# Tuning a minibinder against a Flavobacteriaceae thioredoxin

The surface this binder covers on Thioredoxin 1 from Flavobacteriaceae takes in a short helix, several neighbouring loops and a strand. It mixes hydrophobic side chains with charged and polar ones.

Target sequence: MNIKNTIASANQLDKVLKENLAVLLYFKTNSCIVGEAVEPKVVELLASYFPKIKSYSVDMETNADITAKYTAFVEPTVILFFDGKETIKKSRSFSIEELKQVIDRPYQLIFN

Starting binder, 71 residues: SLEEFAKELEKIAKELGYEGVEEEENYFVVSNKEKGLRIKIPKKVLEYLSKKEKDLKKIVKTLKEAIKLAQ

A model of the two together, with the target as the first chain:
């Protein structure tokens, strides 16, 4: 299962970051890739361990301004924001276990 | 231009130890098959950057930093 919500504009993203304490952006392209998909594993990670994080996908091509602003040039790129501040950025060479480990501390701090 | 970006990406690829740059319809692809690394850079993002920044060297620096982060 992939991330259901999408970011379609910089204005929408600004609102999402202002209104939510914890946000995950998943940057991707619309190309079909034969093989293992990372996105469903990220969804499972958040549902199982970090349910208060709001997740959104970002199409890198149609949101070139956002992609450039956050330098998310490599598919996939995952960016975590806590209290509206970019805290974690991982691209391509991360494992789900690595992602879990880096998210845990800031998540616990902001949500206790 | 996209041609200038392709030339600059080739320089970055060589500098960082990548094999080279391939061009697809919507992407430049920087690859190193020995390391199993494949980085896709959307052409639309490069076009957007060229509208916002006139200094090609600043754009190249940004691309290089992003590619280093992905390693």
């Amino acid at each position: 299962m992939n991330i259901k919500n999408t970011i379609a504009s910089a204005n929408q993203l600004d609102k999402v970051l202002k209104e939510n304490l914890a946000v995950l952006l998943y940057f991707k392209t619309n190309s079909c890739i034969v093989g293992e998909a990372v996105e469903p594993k990220v969804v499972e990670l958040l549902a199982s361990y970090f349910p208060k994080i709001k997740s959104y996908s970002v199409d890198m091509e149609t949101n070139a301004d956002i992609t450039a602003k956050y330098t998310a040039f490599v598919e996939p790129t995952v960016i975590l924001f806590f209290d509206g501040k970019e805290t974690i950025k991982k691209s391509r060479s991360f494992s789900i276990e690595e992602l879990k480990q880096v998210i845990d501390r800031p998540y616990q701090l902001i949500f206790n | 231009s996209l041609e200038e970006f392709a030339k600059e990406l080739e320089k970055i690829a060589k500098e960082l130890g990548y094999e080279g740059v391939e061009e697809e319809e919507n992407y430049f692809v920087v690859s190193n098959k020995e390391k199993g690394l494949r980085i896709k850079i959307p052409k639309k993002v490069l076009e957007y950057l060229s509208k916002k920044e006139k200094d090609l060297k600043k754009i190249v620096k940004t691309l290089k930093e992003a590619i280093k982060l992905a390693q």

At the outset, the binder's helix 2 lies along target A64, D65, T67 and A68. Helices 2 and 3 share target F73, while strand 3 reaches target M60 and V74.

All structures and binding effects here come from computation rather than bench experiments. Each variant is compared with its parent, the best design so far, and every change is in the binder.

## L37->D and Y48->M

With L37->D and Y48->M, predicted affinity is about unchanged. On strand 3, D37 turns a glancing contact with target R92 into a salt bridge. On helix 2, M48 covers target A64, D65 and A68 as tyrosine does, so those contacts need no aromatic ring. The parent stays.

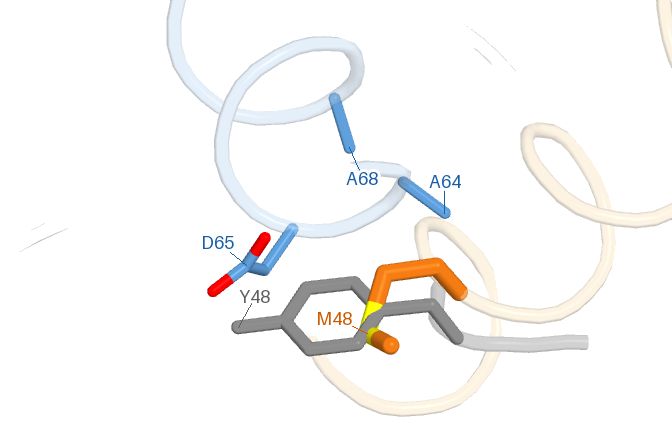
Y48->M beside target A64, D65 and A68, with the old side chain gray, the new one orange and target residues blue. Only one of the repeated predictions is pictured each time, with dashes for its possible hydrogen bonds; only those that persist from model to model count as bonds in the text.

## N26->R and L49->A

N26->R with L49->A comes out ahead in the prediction. Loop residue N26 only grazes target E61, whereas the longer, positive arginine forms a salt bridge with it. Shrinking L49 on helix 2 gives up packing against target A68 and F73, but binder L46 now meets F73. Charge pairing, a roomier fit or both may explain the gain. Both changes carry forward.

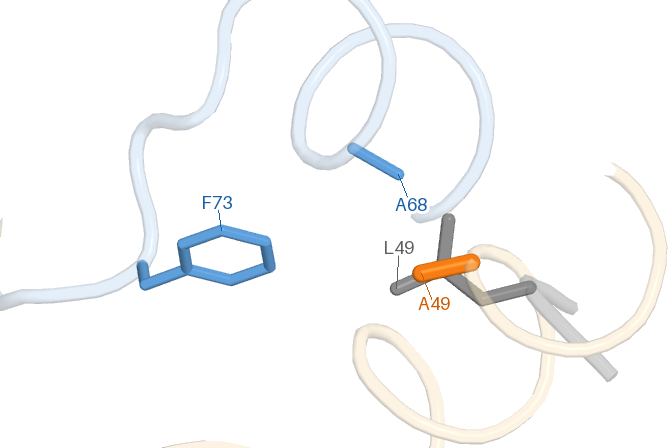
L49->A next to target A68 and F73.

## K44->Q and A70->M

Predicted affinity falls with K44->Q and A70->M, and no reliable binding pose emerges. In the parent, K44 only brushes target E61 and A64. A70, on helix 3, nestles against target V74 and R92 and makes a backbone hydrogen bond to S93. Methionine may be too large there, though it is not tested alone.

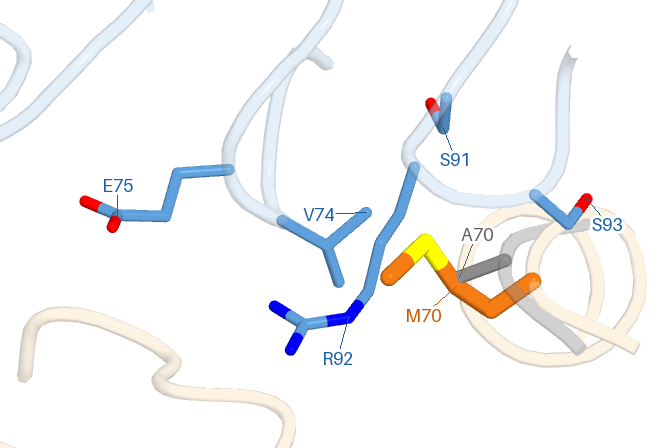
A70->M among target V74, E75, S91, R92 and S93.

## R38->F, V45->I and L63->I

Together, R38->F, V45->I and L63->I are expected to reduce affinity, leaving the placement uncertain. The parent's R38 makes a backbone hydrogen bond to target R92, V45 fits against target A64, T67, A68 and F73, and L63 also meets F73. Reshaping a snug patch could be costly, but the three effects cannot be separated.

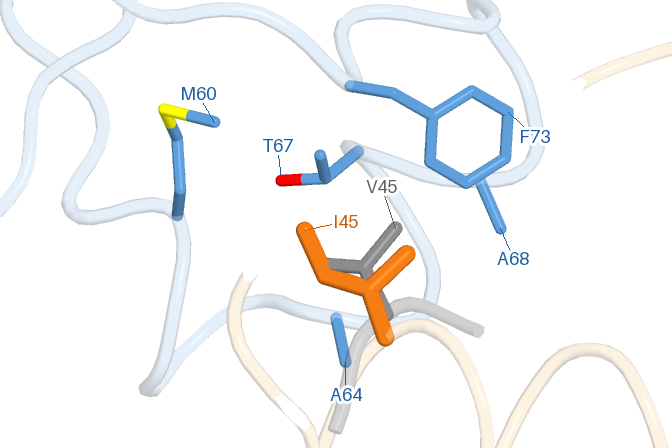
V45->I with target M60, A64, T67, A68 and F73.

## I39->F and P42->G

I39->F with P42->G comes out level in the prediction. On strand 3, F39 keeps the contact with target V74 and adds R92, while G42 loses proline's contact with target M60. A gain and a loss may cancel, and neither change is kept.

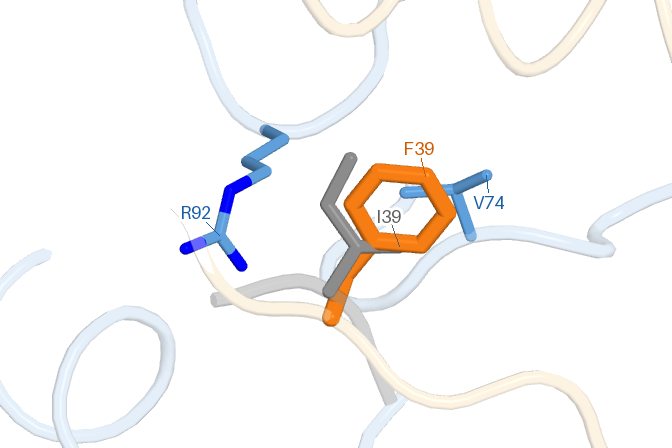
I39->F near target V74 and R92.

## V60->I

V60->I leaves predicted affinity essentially where it is. Neither side chain at this helix 3 position stays in contact with the target, consistent with an extra methylene making little difference.

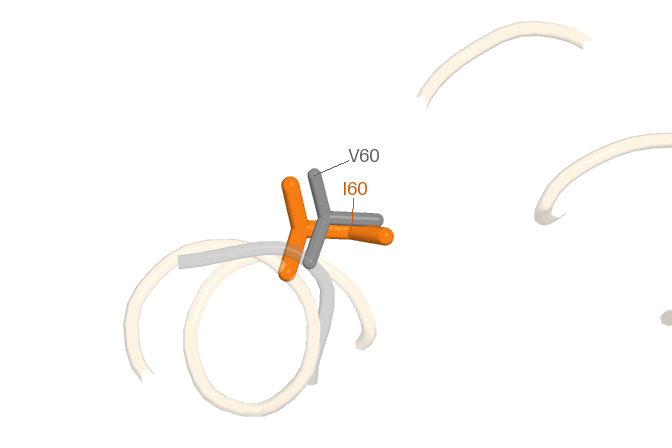
V60->I, with no target residue close enough to draw.

## K40->A

K40->A is expected to have little effect on affinity. This strand 3 lysine only skims target S31, F73 and E75, and alanine still skims F73. Its charge seems dispensable in this parent.

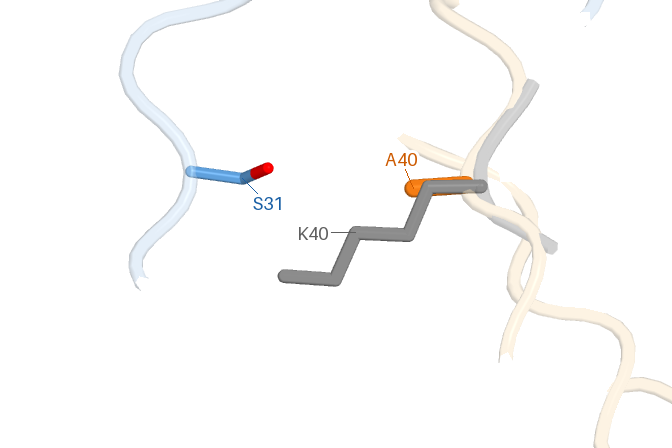
K40->A near target S31.

## K44->G

The prediction for K44->G is a tie as well. Glycine drops a faint contact with target E61 and keeps one with A64. This helix 2 side chain appears to add little, which makes A70->M the likelier cause of the earlier loss with K44->Q.

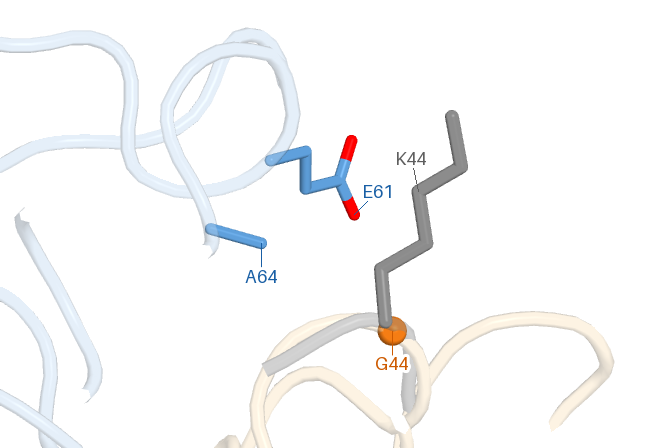
K44->G beside target E61 and A64.

## Y27->I and A49->G

Y27->I with A49->G comes out behind in the prediction, without a dependable pose. The first removes a strand 2 ring that rests on target T29. The second removes a methyl near target A68 and may loosen helix 2, since glycine is a poor helix former. Either could be responsible.

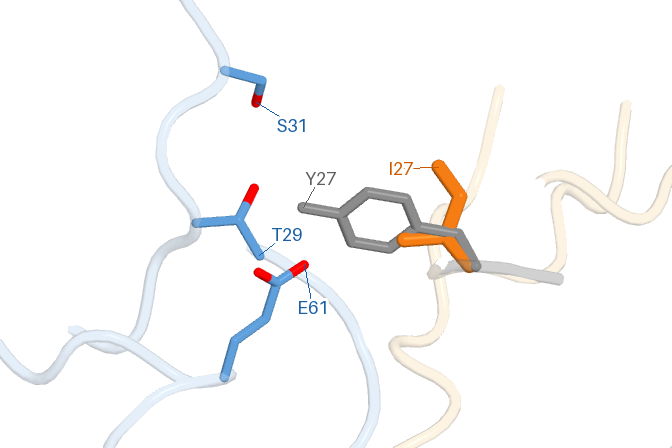
Y27->I with target T29, S31 and E61.

## T62->L

Predicted affinity rises sharply with T62->L. On helix 3, threonine touches target T71 and F73, while leucine touches only T71. Elsewhere, binder K40 gains a backbone-to-backbone hydrogen bond with target E75, binder V45 trades target A64 for M60, and binder A70 meets target S91. Leucine is more hydrophobic and suits a helix better, so it may seat the whole binder more favorably. This becomes the parent.

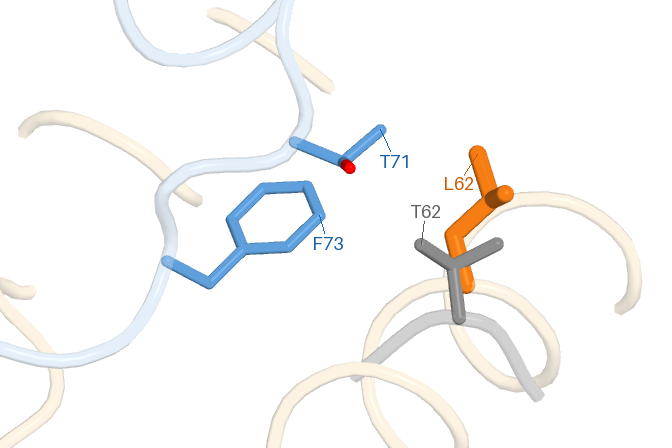
T62->L next to target T71 and F73.

## K40->R, I41->V and L62->K

Combining K40->R, I41->V and L62->K is expected to reduce affinity. R40 keeps a hydrogen bond to target S31 and forms a salt bridge with E75, but loses the backbone pairing with E75 and the contact with I33. The shorter V41 on strand 3 hardly reaches target F73, and K62 puts a charge beside target T71. The salt bridge may not repay the lost pairing and hydrophobic packing.

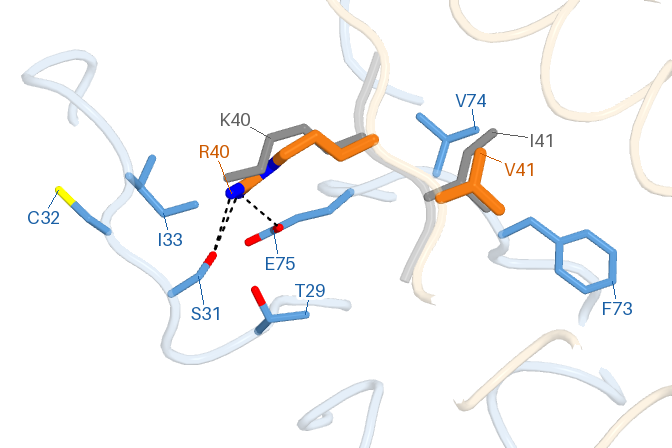
K40->R and I41->V around target T29, S31, C32, I33, F73, V74 and E75.

## S31->V and L69->E

With S31->V and L69->E, predicted affinity falls. Binder position 31, on strand 2, has no lasting target contact either way. On helix 3, L69 lies against target K89 and S91, whereas E69 makes a salt bridge with K90 and a backbone hydrogen bond to S93. Binder V45 also loses target M60. Nonpolar packing may be worth more here than charge pairing.

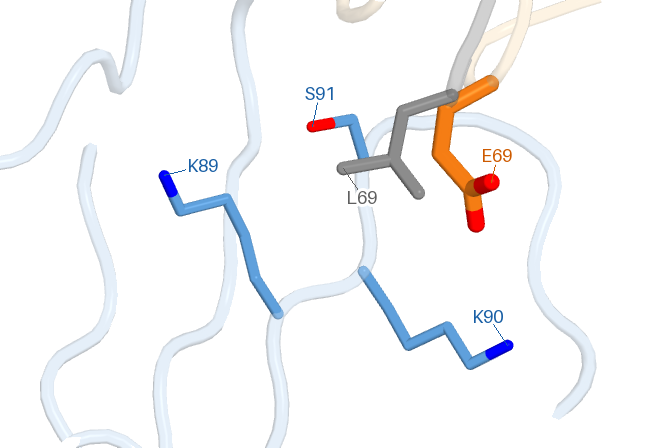
L69->E by target K89, K90 and S91.

## E19->D, L37->E and E65->K

E19->D, L37->E and E65->K come out far ahead in the prediction. Binder positions 19 (strand 1) and 65 (helix 3) stay off the target, and position 37 swaps a light touch on target S93 for one on R92. Target R92 also gains packing from binder I39 and a backbone hydrogen bond from binder A70. E37 may complement its positive charge, but the contacts do not fully explain so large a gain. All three carry forward.

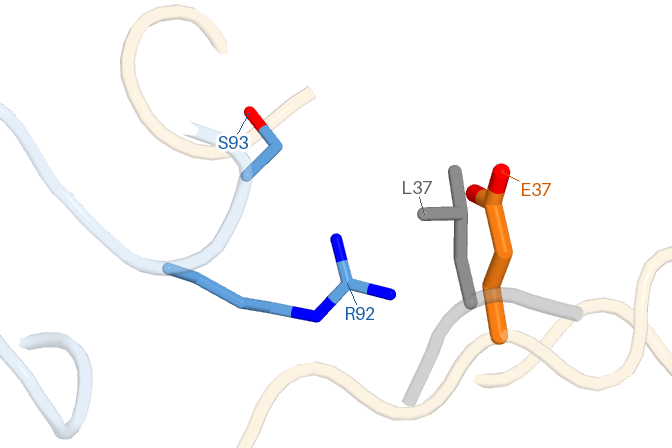
L37->E near target R92 and S93.

## A49->F

A49->F is expected to reduce affinity greatly. Phenylalanine presses against target A68 and F73, which alanine only grazes. More contact is no advantage here: the ring may crowd the helix 2 interface, which fits the earlier gain when L49->A accompanies N26->R.

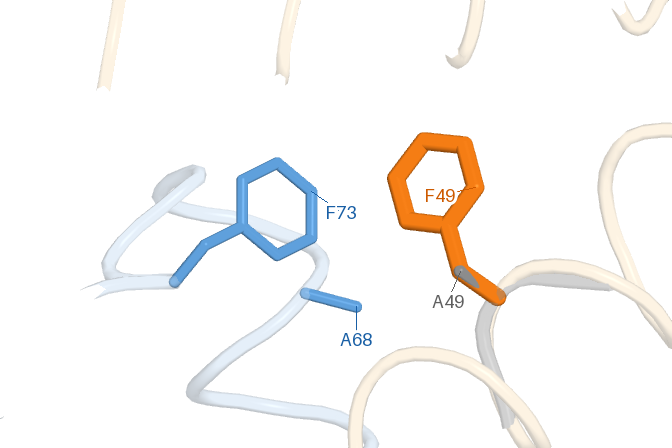
A49->F against target A68 and F73.

## K14->E and R38->S

Predicted affinity falls steeply with K14->E and R38->S. Position 14, on helix 1, is away from the target. S38 makes a backbone hydrogen bond to target R92, which R38 only brushes, but binder A70 loses its own bond to R92. Binder I41 and P42 also lose target F73 and T29, respectively, suggesting that strand 3 shifts.

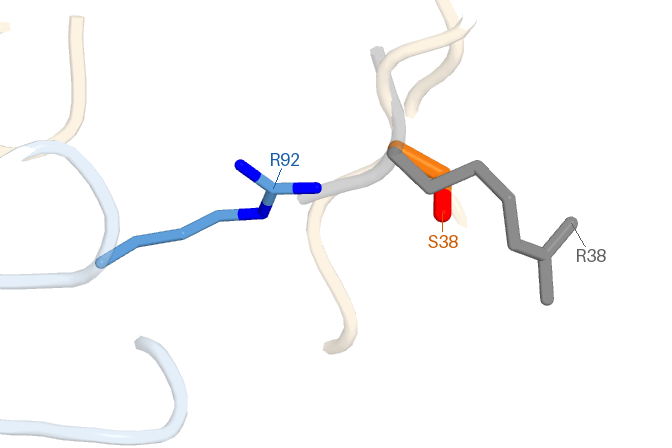
R38->S beside target R92.

## I39->M, K44->Q and L63->M

The variant with I39->M, K44->Q and L63->M comes out far behind in the prediction. M39 retains target V74 and R92, but Q44 loosens from target E61 and M63 from F73. Despite some new contacts, binder R26, Y27 and K40 lose their hydrogen bonds to target N30, T29 and E75, respectively. Flexible methionines may hold the pose less well than branched side chains.

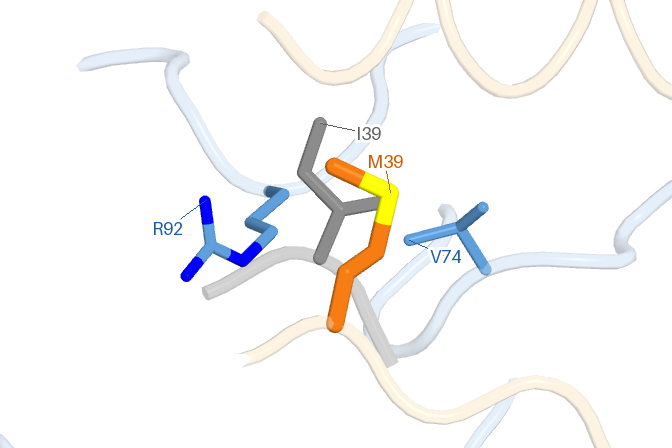
I39->M with target V74 and R92.

## E37->R, I39->V and L69->V

E37->R, I39->V and L69->V bring a large fall in predicted affinity. R37 loses touch with target R92, perhaps through repulsion, and V39 keeps V74 but not R92. V69 makes a backbone hydrogen bond to target S93 but lacks leucine's packing along K89, K90 and S91. The same hydrogen bonds to target N30, T29 and E75 disappear, and others form to E61 and S31, suggesting a shifted binder.

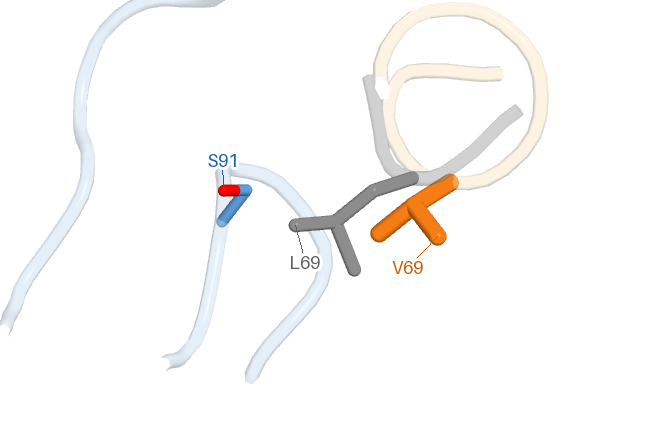
L69->V near target S91, with the old binder laid onto the new pose.

## What this target wants

The best design carries E19->D, N26->R, L37->E, L49->A, T62->L and E65->K. Its interface is modelled with confidence, and its predicted affinity is far above the starting binder's.

Final sequence: SLEEFAKELEKIAKELGYDGVEEEERYFVVSNKEKGERIKIPKKVLEYASKKEKDLKKIVKLLKKAIKLAQ

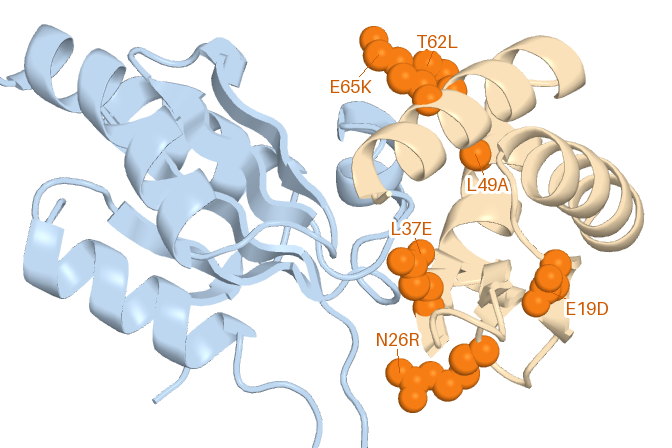
The final complex, with the target pale blue, the binder pale orange and side chains that differ from the start as orange spheres.

The predictions favor a close hydrophobic fit around target F73, supplied by binder I41, V45, L46, L63 and A66. Leucine at binder position 62, beside target T71, is the clearest single gain. Binder I39 covers target V74 and R92, and L69 lies along target K89 to S91. Alanine suits binder positions 49 and 70.

Around that core, the favored design pairs binder R26 with target E61, hydrogen-bonds binder Y27 to target T29, and places binder E37 near target R92. Backbone hydrogen bonds link binder K40 to target E75 and binder A70 to target R92 and S93.

The predictions argue most directly against a bulky ring at binder position 49. With less certainty, since the changes come in groups, they also disfavor enlarging binder A70, shortening I41 or L69, replacing Y27 or R38, and trading hydrophobic packing at 62 or 69 for a charge.